# Side-chain swaps in a minibinder against limonene-1,2-epoxide hydrolase

Target, limonene-1,2-epoxide hydrolase from Gammaproteobacteria: MNHAAPCRVMYSCPAEKTPMTDASGLIVTDFLQSLPHGTECLDRYLSEDVEYWNVPLEPLHGRAAAKAFLAPFVNAPPGALKRMQILHSAYSSNCVFNERIETWSAGDVSVDLPVMGIFELRDKHIVSWRDYFDLATIKPVLDAITSR

Starting minibinder, 70 residues: MSIYEEAVERARRTYKNYTGKEDNVTFSAYRDENGDLRLSAEPNGIISEKEEAVLAFVTIIVALLARMRQ

Modelled complex:
Amino acid sequence: MNHAAPCRVMYSCPAEKTPMTDASGLIVTDFLQSLPHGTECLDRYLSEDVEYWNVPLEPLHGRAAAKAFLAPFVNAPPGALKRMQILHSAYSSNCVFNERIETWSAGDVSVDLPVMGIFELRDKHIVSWRDYFDLATIKPVLDAITSR
Amino acid sequence: MSIYEEAVERARRTYKNYTGKEDNVTFSAYRDENGDLRLSAEPNGIISEKEEAVLAFVTIIVALLARMRQ
């Protein structure tokens, strides 16, 4: 509902802001915006021992495992992750929380997937990445990227 | 064909579509301790980093799709 403009994003305060800058929030935003361009961003932003958990699935342990799992989704030309739209963010200590819409498409199938994400950071690296979403919503894309 | 056989065949086709190969791995389906369908893959020798990534992806996603049919 309140997607395109969670508040007055169009005006988006191009005037001066006094940032209460949370470097963790900027790191997570940069990571997520980089992901549609391929899995190489994982090397920069994720710790080697990261836990990557798509909650409807089982957790994956380690950056290498996360890259291997994501590569068929995002590295194949054309990649299936088309858009990463962050709607709201919040911070608590070293955790970043966000609500976002991810646009996934393959072939003639396209879905907008609402996701709630939780990221924990240590020493400017993501050590935990947990995404909550509805499997049934993404299933048509999962079907399209696997053989029938 | 059983749901296990269907999942194995889908995994083999998906792997072939991504890698161009079909005989350098063996897929198997099994039931875990909760009765849920799972897939495993056994390489028949050394496989590339790309092929390993596809195996990880295929075993997870194809098994998931099969379980959602239940």

The site on the target combined a hydrophobic surface (L57, F69, P72, F73, L135, L142, I145) with charged and polar residues (E58, K139, D143 and the tail from T146 to R148). The binder's second helix covered most of the hydrophobic part, its first helix met the tail, and its second strand reached target E58.

All structures, and all verdicts on whether a swap strengthened, weakened or maintained binding, came from computation rather than measurement. Each candidate was made from and compared with the best design so far, called the template.

1. R38H, F57W, L65H and M68Q together gave a large predicted loss. In the template, binder R38 formed a salt bridge with target E58, while F57, L65 and M68 lined the second helix's contact face. The candidate could not be placed reliably on the target. Losing a charge pair and making that face more polar may both have hurt, but no single swap could be blamed.

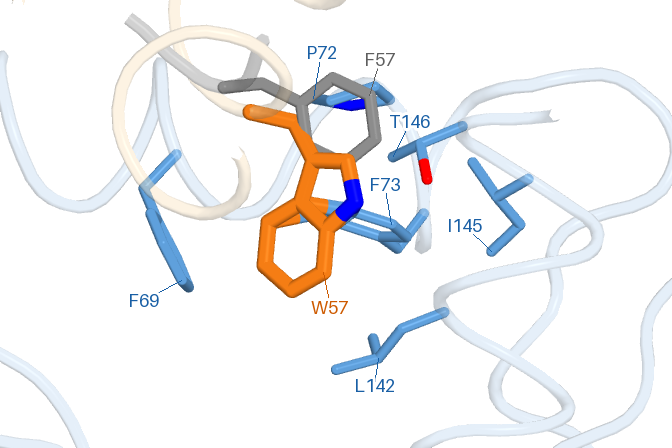
F57W beside target P72, F73 and I145, with the old side chain gray, the new one orange and target residues blue. In every panel, a dashed line is a polar contact in that particular model; only those that persist from model to model count as bonds in the text.

2. R10M, in the first helix, came out far behind in the prediction. The arginine had made a salt bridge with target D143 and hydrogen bonds to target T146 and the S147 backbone. Methionine's uncharged side chain cannot reproduce this network, which probably explained why no dependable binding arrangement emerged.

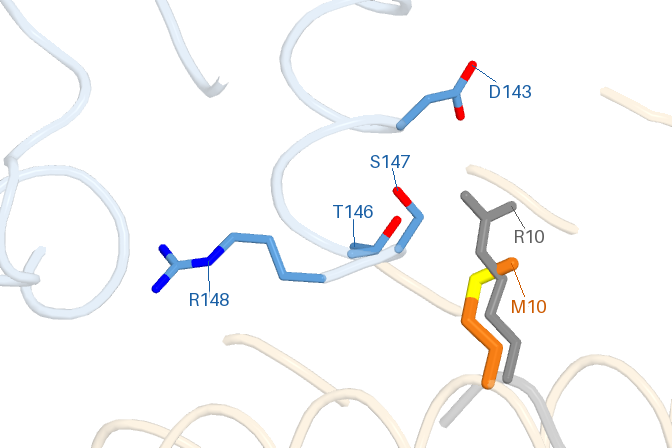
R10M with target D143, T146, S147 and R148.

3. With Y18D, the design was expected to be a much weaker binder. This first-helix tyrosine had rested against target P72 and hydrogen-bonded to the backbone of target I145. The new contacts were uncertain, but a short, charged aspartate seemed ill suited to either role.

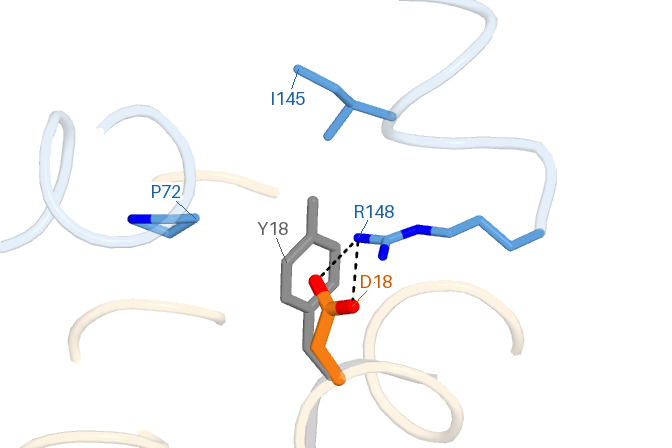
Y18D with target P72, I145 and R148.

4. F57L produced a large predicted loss. The binder's new leucine still touched target P72, F73 and I145, although farther along the second helix L65 lost contact with target T146. Leucine may have filled the space less well, but the contacts alone did not explain so large a drop.

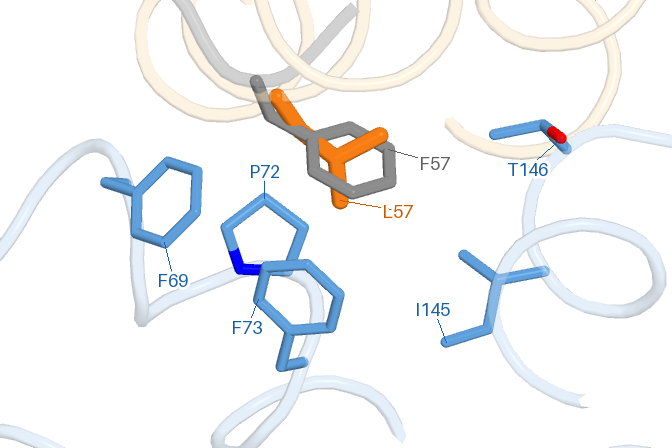
F57L with target F69, P72, F73 and I145.

5. The combination of A53N, F57I, I61Y and L65T fell far behind in the prediction. All four positions had supplied nonpolar contacts from the second helix, with I61 seated against target F69, F73 and L142. No trustworthy complex was obtained. Altered shapes and added polar groups plausibly spoiled the fit, though their effects could not be separated.

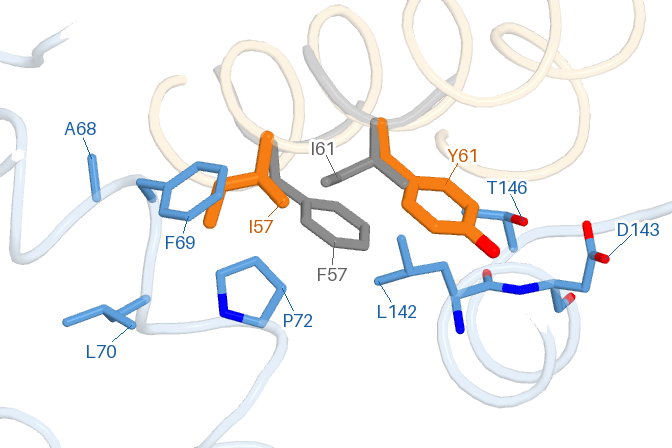
F57I and I61Y, overlaid on the template's pose, with target F69, P72 and L142.

6. T14H was expected to make a much weaker binder. The first-helix threonine had lain against target T146 and hydrogen-bonded to the backbone of target S147. The model gave no reliable placement with histidine, whose ring may have been too bulky for such a close approach to the tail.

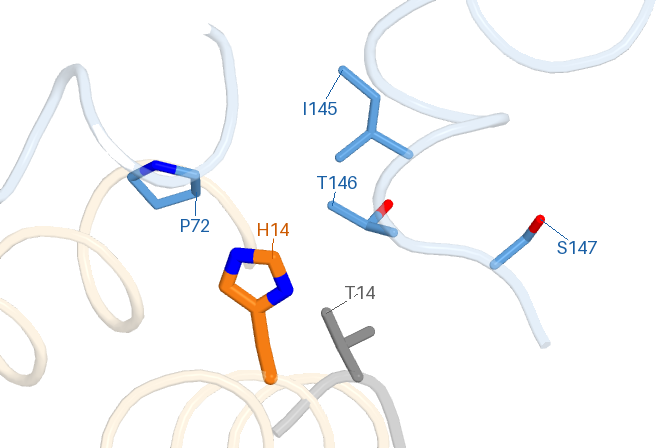
T14H with target I145, T146 and S147.

7. A large predicted loss followed N17F. Asparagine had offered a hydrogen bond from the first helix to target S147, which a phenylalanine side chain cannot make. The candidate's binding geometry was unresolved, but the result suggested that a small polar group suited this spot better.

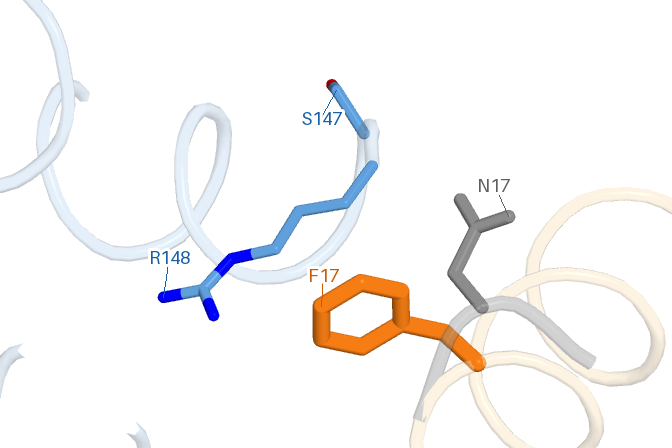
N17F with target S147 and R148.

8. R38Y, on the second strand, finished far behind the template in the prediction. It removed the positive charge that had paired with target E58, and the binder no longer had a well-defined position. Neutral tyrosine presumably could not replace that attraction.

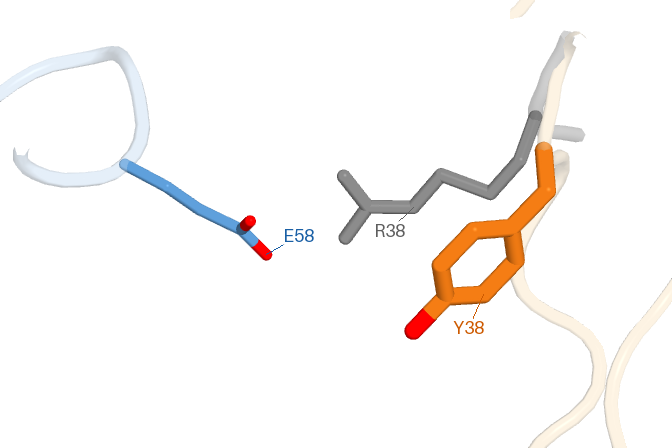
R38Y, overlaid on the template's pose, with target E58.

9. A53S came out ahead in the prediction. Like alanine, the serine sat against target A68, but it also hydrogen-bonded to that residue's backbone. Binder L65 meanwhile lost its contact with target T146. The hydroxyl probably helped by anchoring the second helix with little added bulk. This candidate became the template.

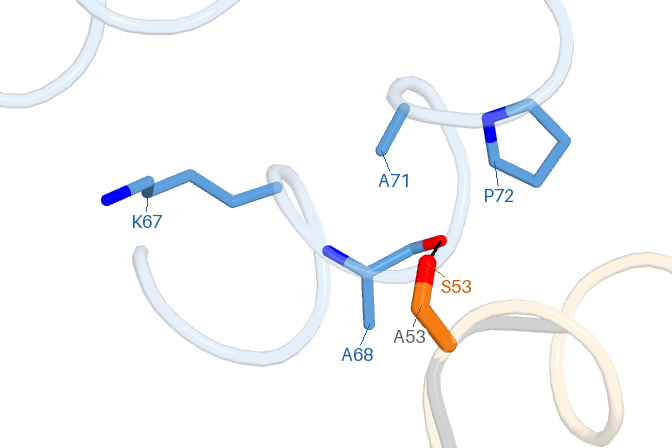
A53S with target K67, A68, A71 and P72.

10. D36R left predicted binding about the same. Neither aspartate nor arginine at this second-strand position made a persistent contact with the target, which likely explained why reversing the charge mattered so little. The swap was not kept.

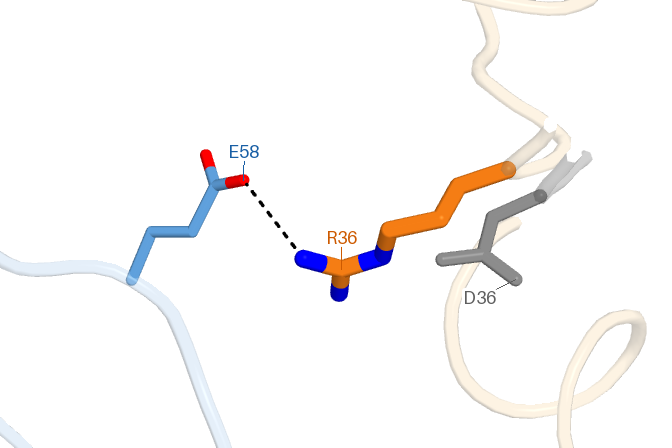
D36R with target E58.

11. I60R brought a large predicted loss. The second-helix isoleucine had leaned on target F69, and the arginine variant could not be positioned with confidence. In this template, the long, charged side chain apparently did not make up for the nonpolar one it replaced.

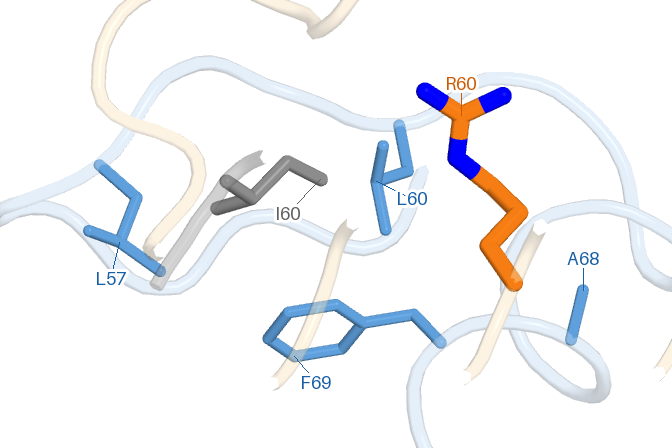
I60R, overlaid on the template's pose, with target L57, L60, A68 and F69.

12. The L65D candidate was expected to be a far weaker binder. Leucine had nestled among target K139, L142 and D143. No dependable contacts were available for aspartate, but it would offer less nonpolar surface and put a negative charge near target D143, both plausible costs.

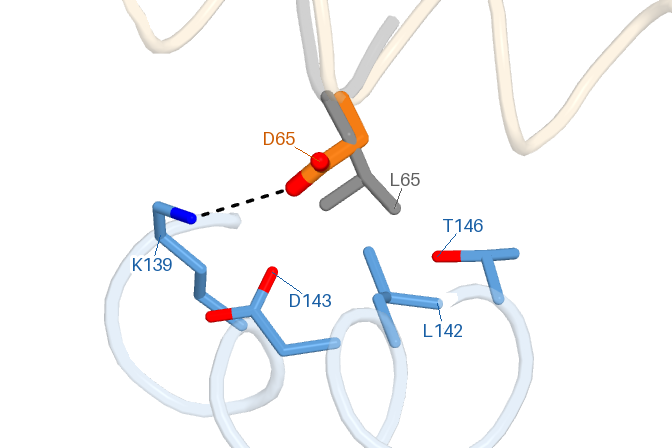
L65D with target K139, L142 and D143.

13. L65P also landed far behind in the prediction. It removed the same leucine from target K139, L142 and D143, and left the complex poorly defined. Proline lacks the backbone NH used in helical hydrogen bonding, so it may have distorted the second helix as well.

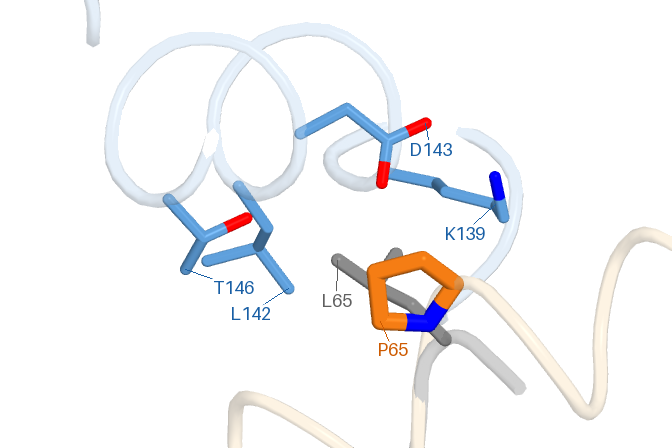
L65P with target K139, L142, D143 and T146.

14. L64V yielded a predicted gain. Leucine had reached target L57 and L135, whereas valine touched only L57. Elsewhere on the second helix, I60 gained contact with target L57, and M68 with target A136. The smaller side chain may have let its neighbours settle closer. The template now carried A53S and L64V.

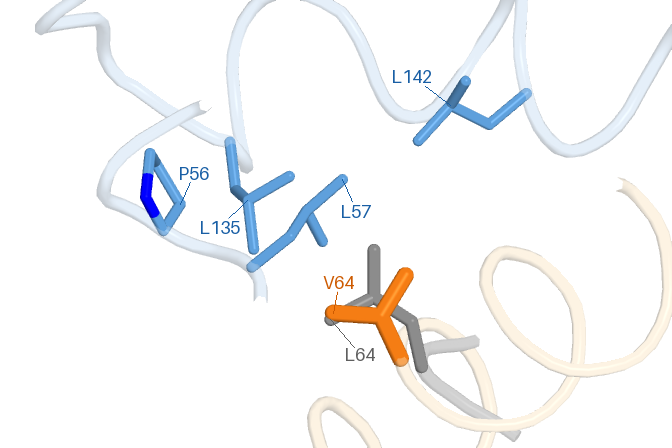
L64V with target P56, L57, L135 and L142.

15. I60R, repeated on the updated template, again gave a large predicted loss. Isoleucine by now contacted target L57, E58, L60 and F69, and no convincing arrangement was found with arginine in its place. Shortening binder residue 64 was evidently not enough to accommodate it.

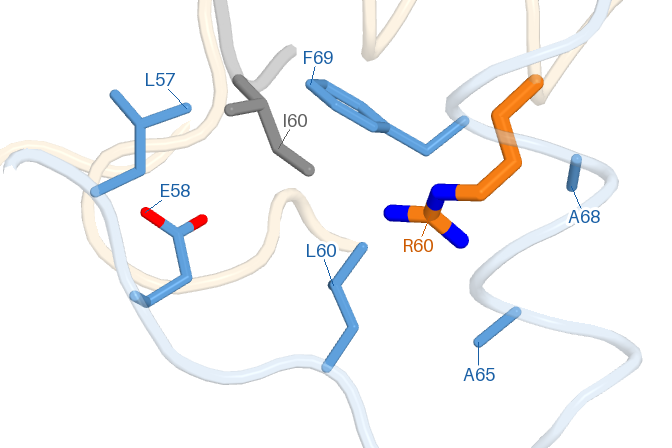
I60R, overlaid on the template's pose, with target L57, E58, L60 and F69.

16. With N17D, F57M, I60R and R69D together, the design was expected to be a stronger binder. Binder D17 preserved the hydrogen bond to target S147. Binder M57 kept target P72 and F73 but gave up phenylalanine's contacts with I145 and T146. Binder R60 lay along target L57, L60 and F69 and hydrogen-bonded to the E58 backbone. Binder D69 formed a salt bridge with target K139, where arginine had made no lasting contact.

Elsewhere, binder S53 lost its hydrogen bond to target A68 but gained contact with P72, and binder V64 reached target L135. Since I60R alone had twice been costly, its fit seemed to depend on the accompanying swaps. Flexible methionine may have allowed a shift, or the new salt bridge may have offset a cost, but no swap could be credited individually. All four entered the template.

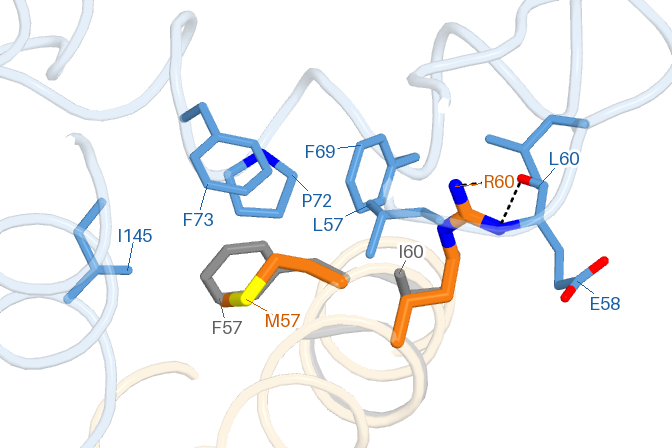
I60R and F57M with target L57, E58, L60, F69, P72 and F73.

17. R13E came out roughly level in the prediction. The first-helix arginine had hydrogen-bonded to the backbone of target R148, while glutamate only grazed target S147 and R148. Binder R10 and T14 traded hydrogen bonds with the target's S147 backbone for bonds with its T146 backbone, and the T14 backbone gained one to target S147. This rearrangement may have compensated for the lost bond. The template kept R13.

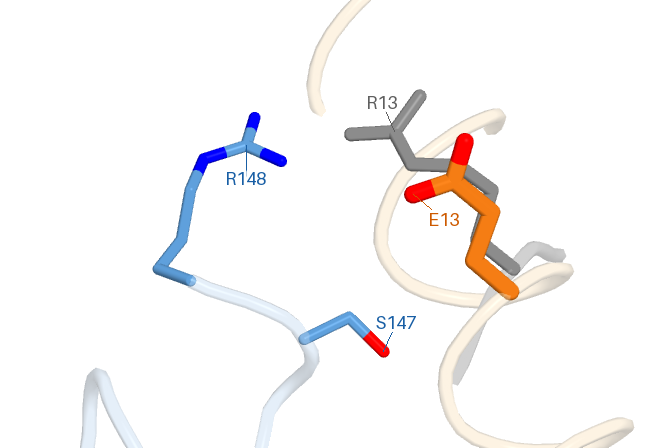
R13E with target S147 and R148.

The best design overall was candidate 16, carrying N17D, A53S, F57M, I60R, L64V and R69D. It came out far ahead of the start in the prediction, and its interface was modelled with confidence.

Final sequence: MSIYEEAVERARRTYKDYTGKEDNVTFSAYRDENGDLRLSAEPNGIISEKEESVLAMVTRIVAVLARMDQ

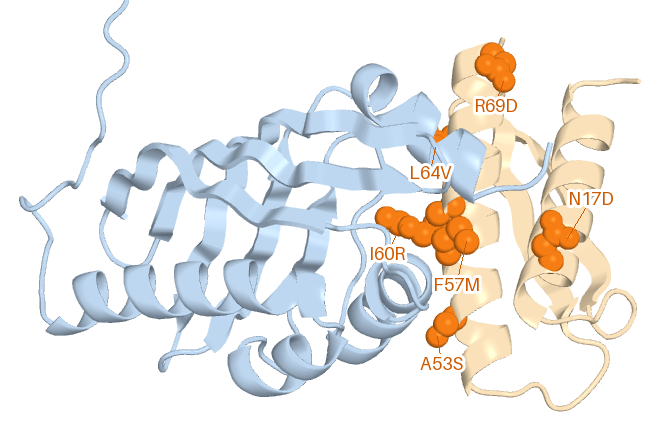
The whole final complex, with the target pale blue, the binder pale orange and side chains that differ from the start as orange spheres.

Against this target, the predictions favored a largely nonpolar helical face. Binder M57 and I61 covered target F69, P72, F73 and L142, while binder V62, L65 and M68 extended the contact across target L135 to T146. Shape mattered alongside hydrophobicity: valine beat leucine at binder position 64, leucine was a poor substitute for phenylalanine at 57, and serine improved on alanine at 53.

Around that face, the favored design paired binder R10, R38 and D69 with the opposite charges of target D143, E58 and K139, respectively. It held the target's tail region through hydrogen bonds from small polar residues at binder positions 14 and 17 and tyrosine at 18. The predictions argued against replacing binder R10 or R38 with the neutral residues tried, and against rings at 14 or 17, aspartate at 18, and aspartate or proline at 65. Arginine at binder position 60 was favored only together with N17D, F57M and R69D.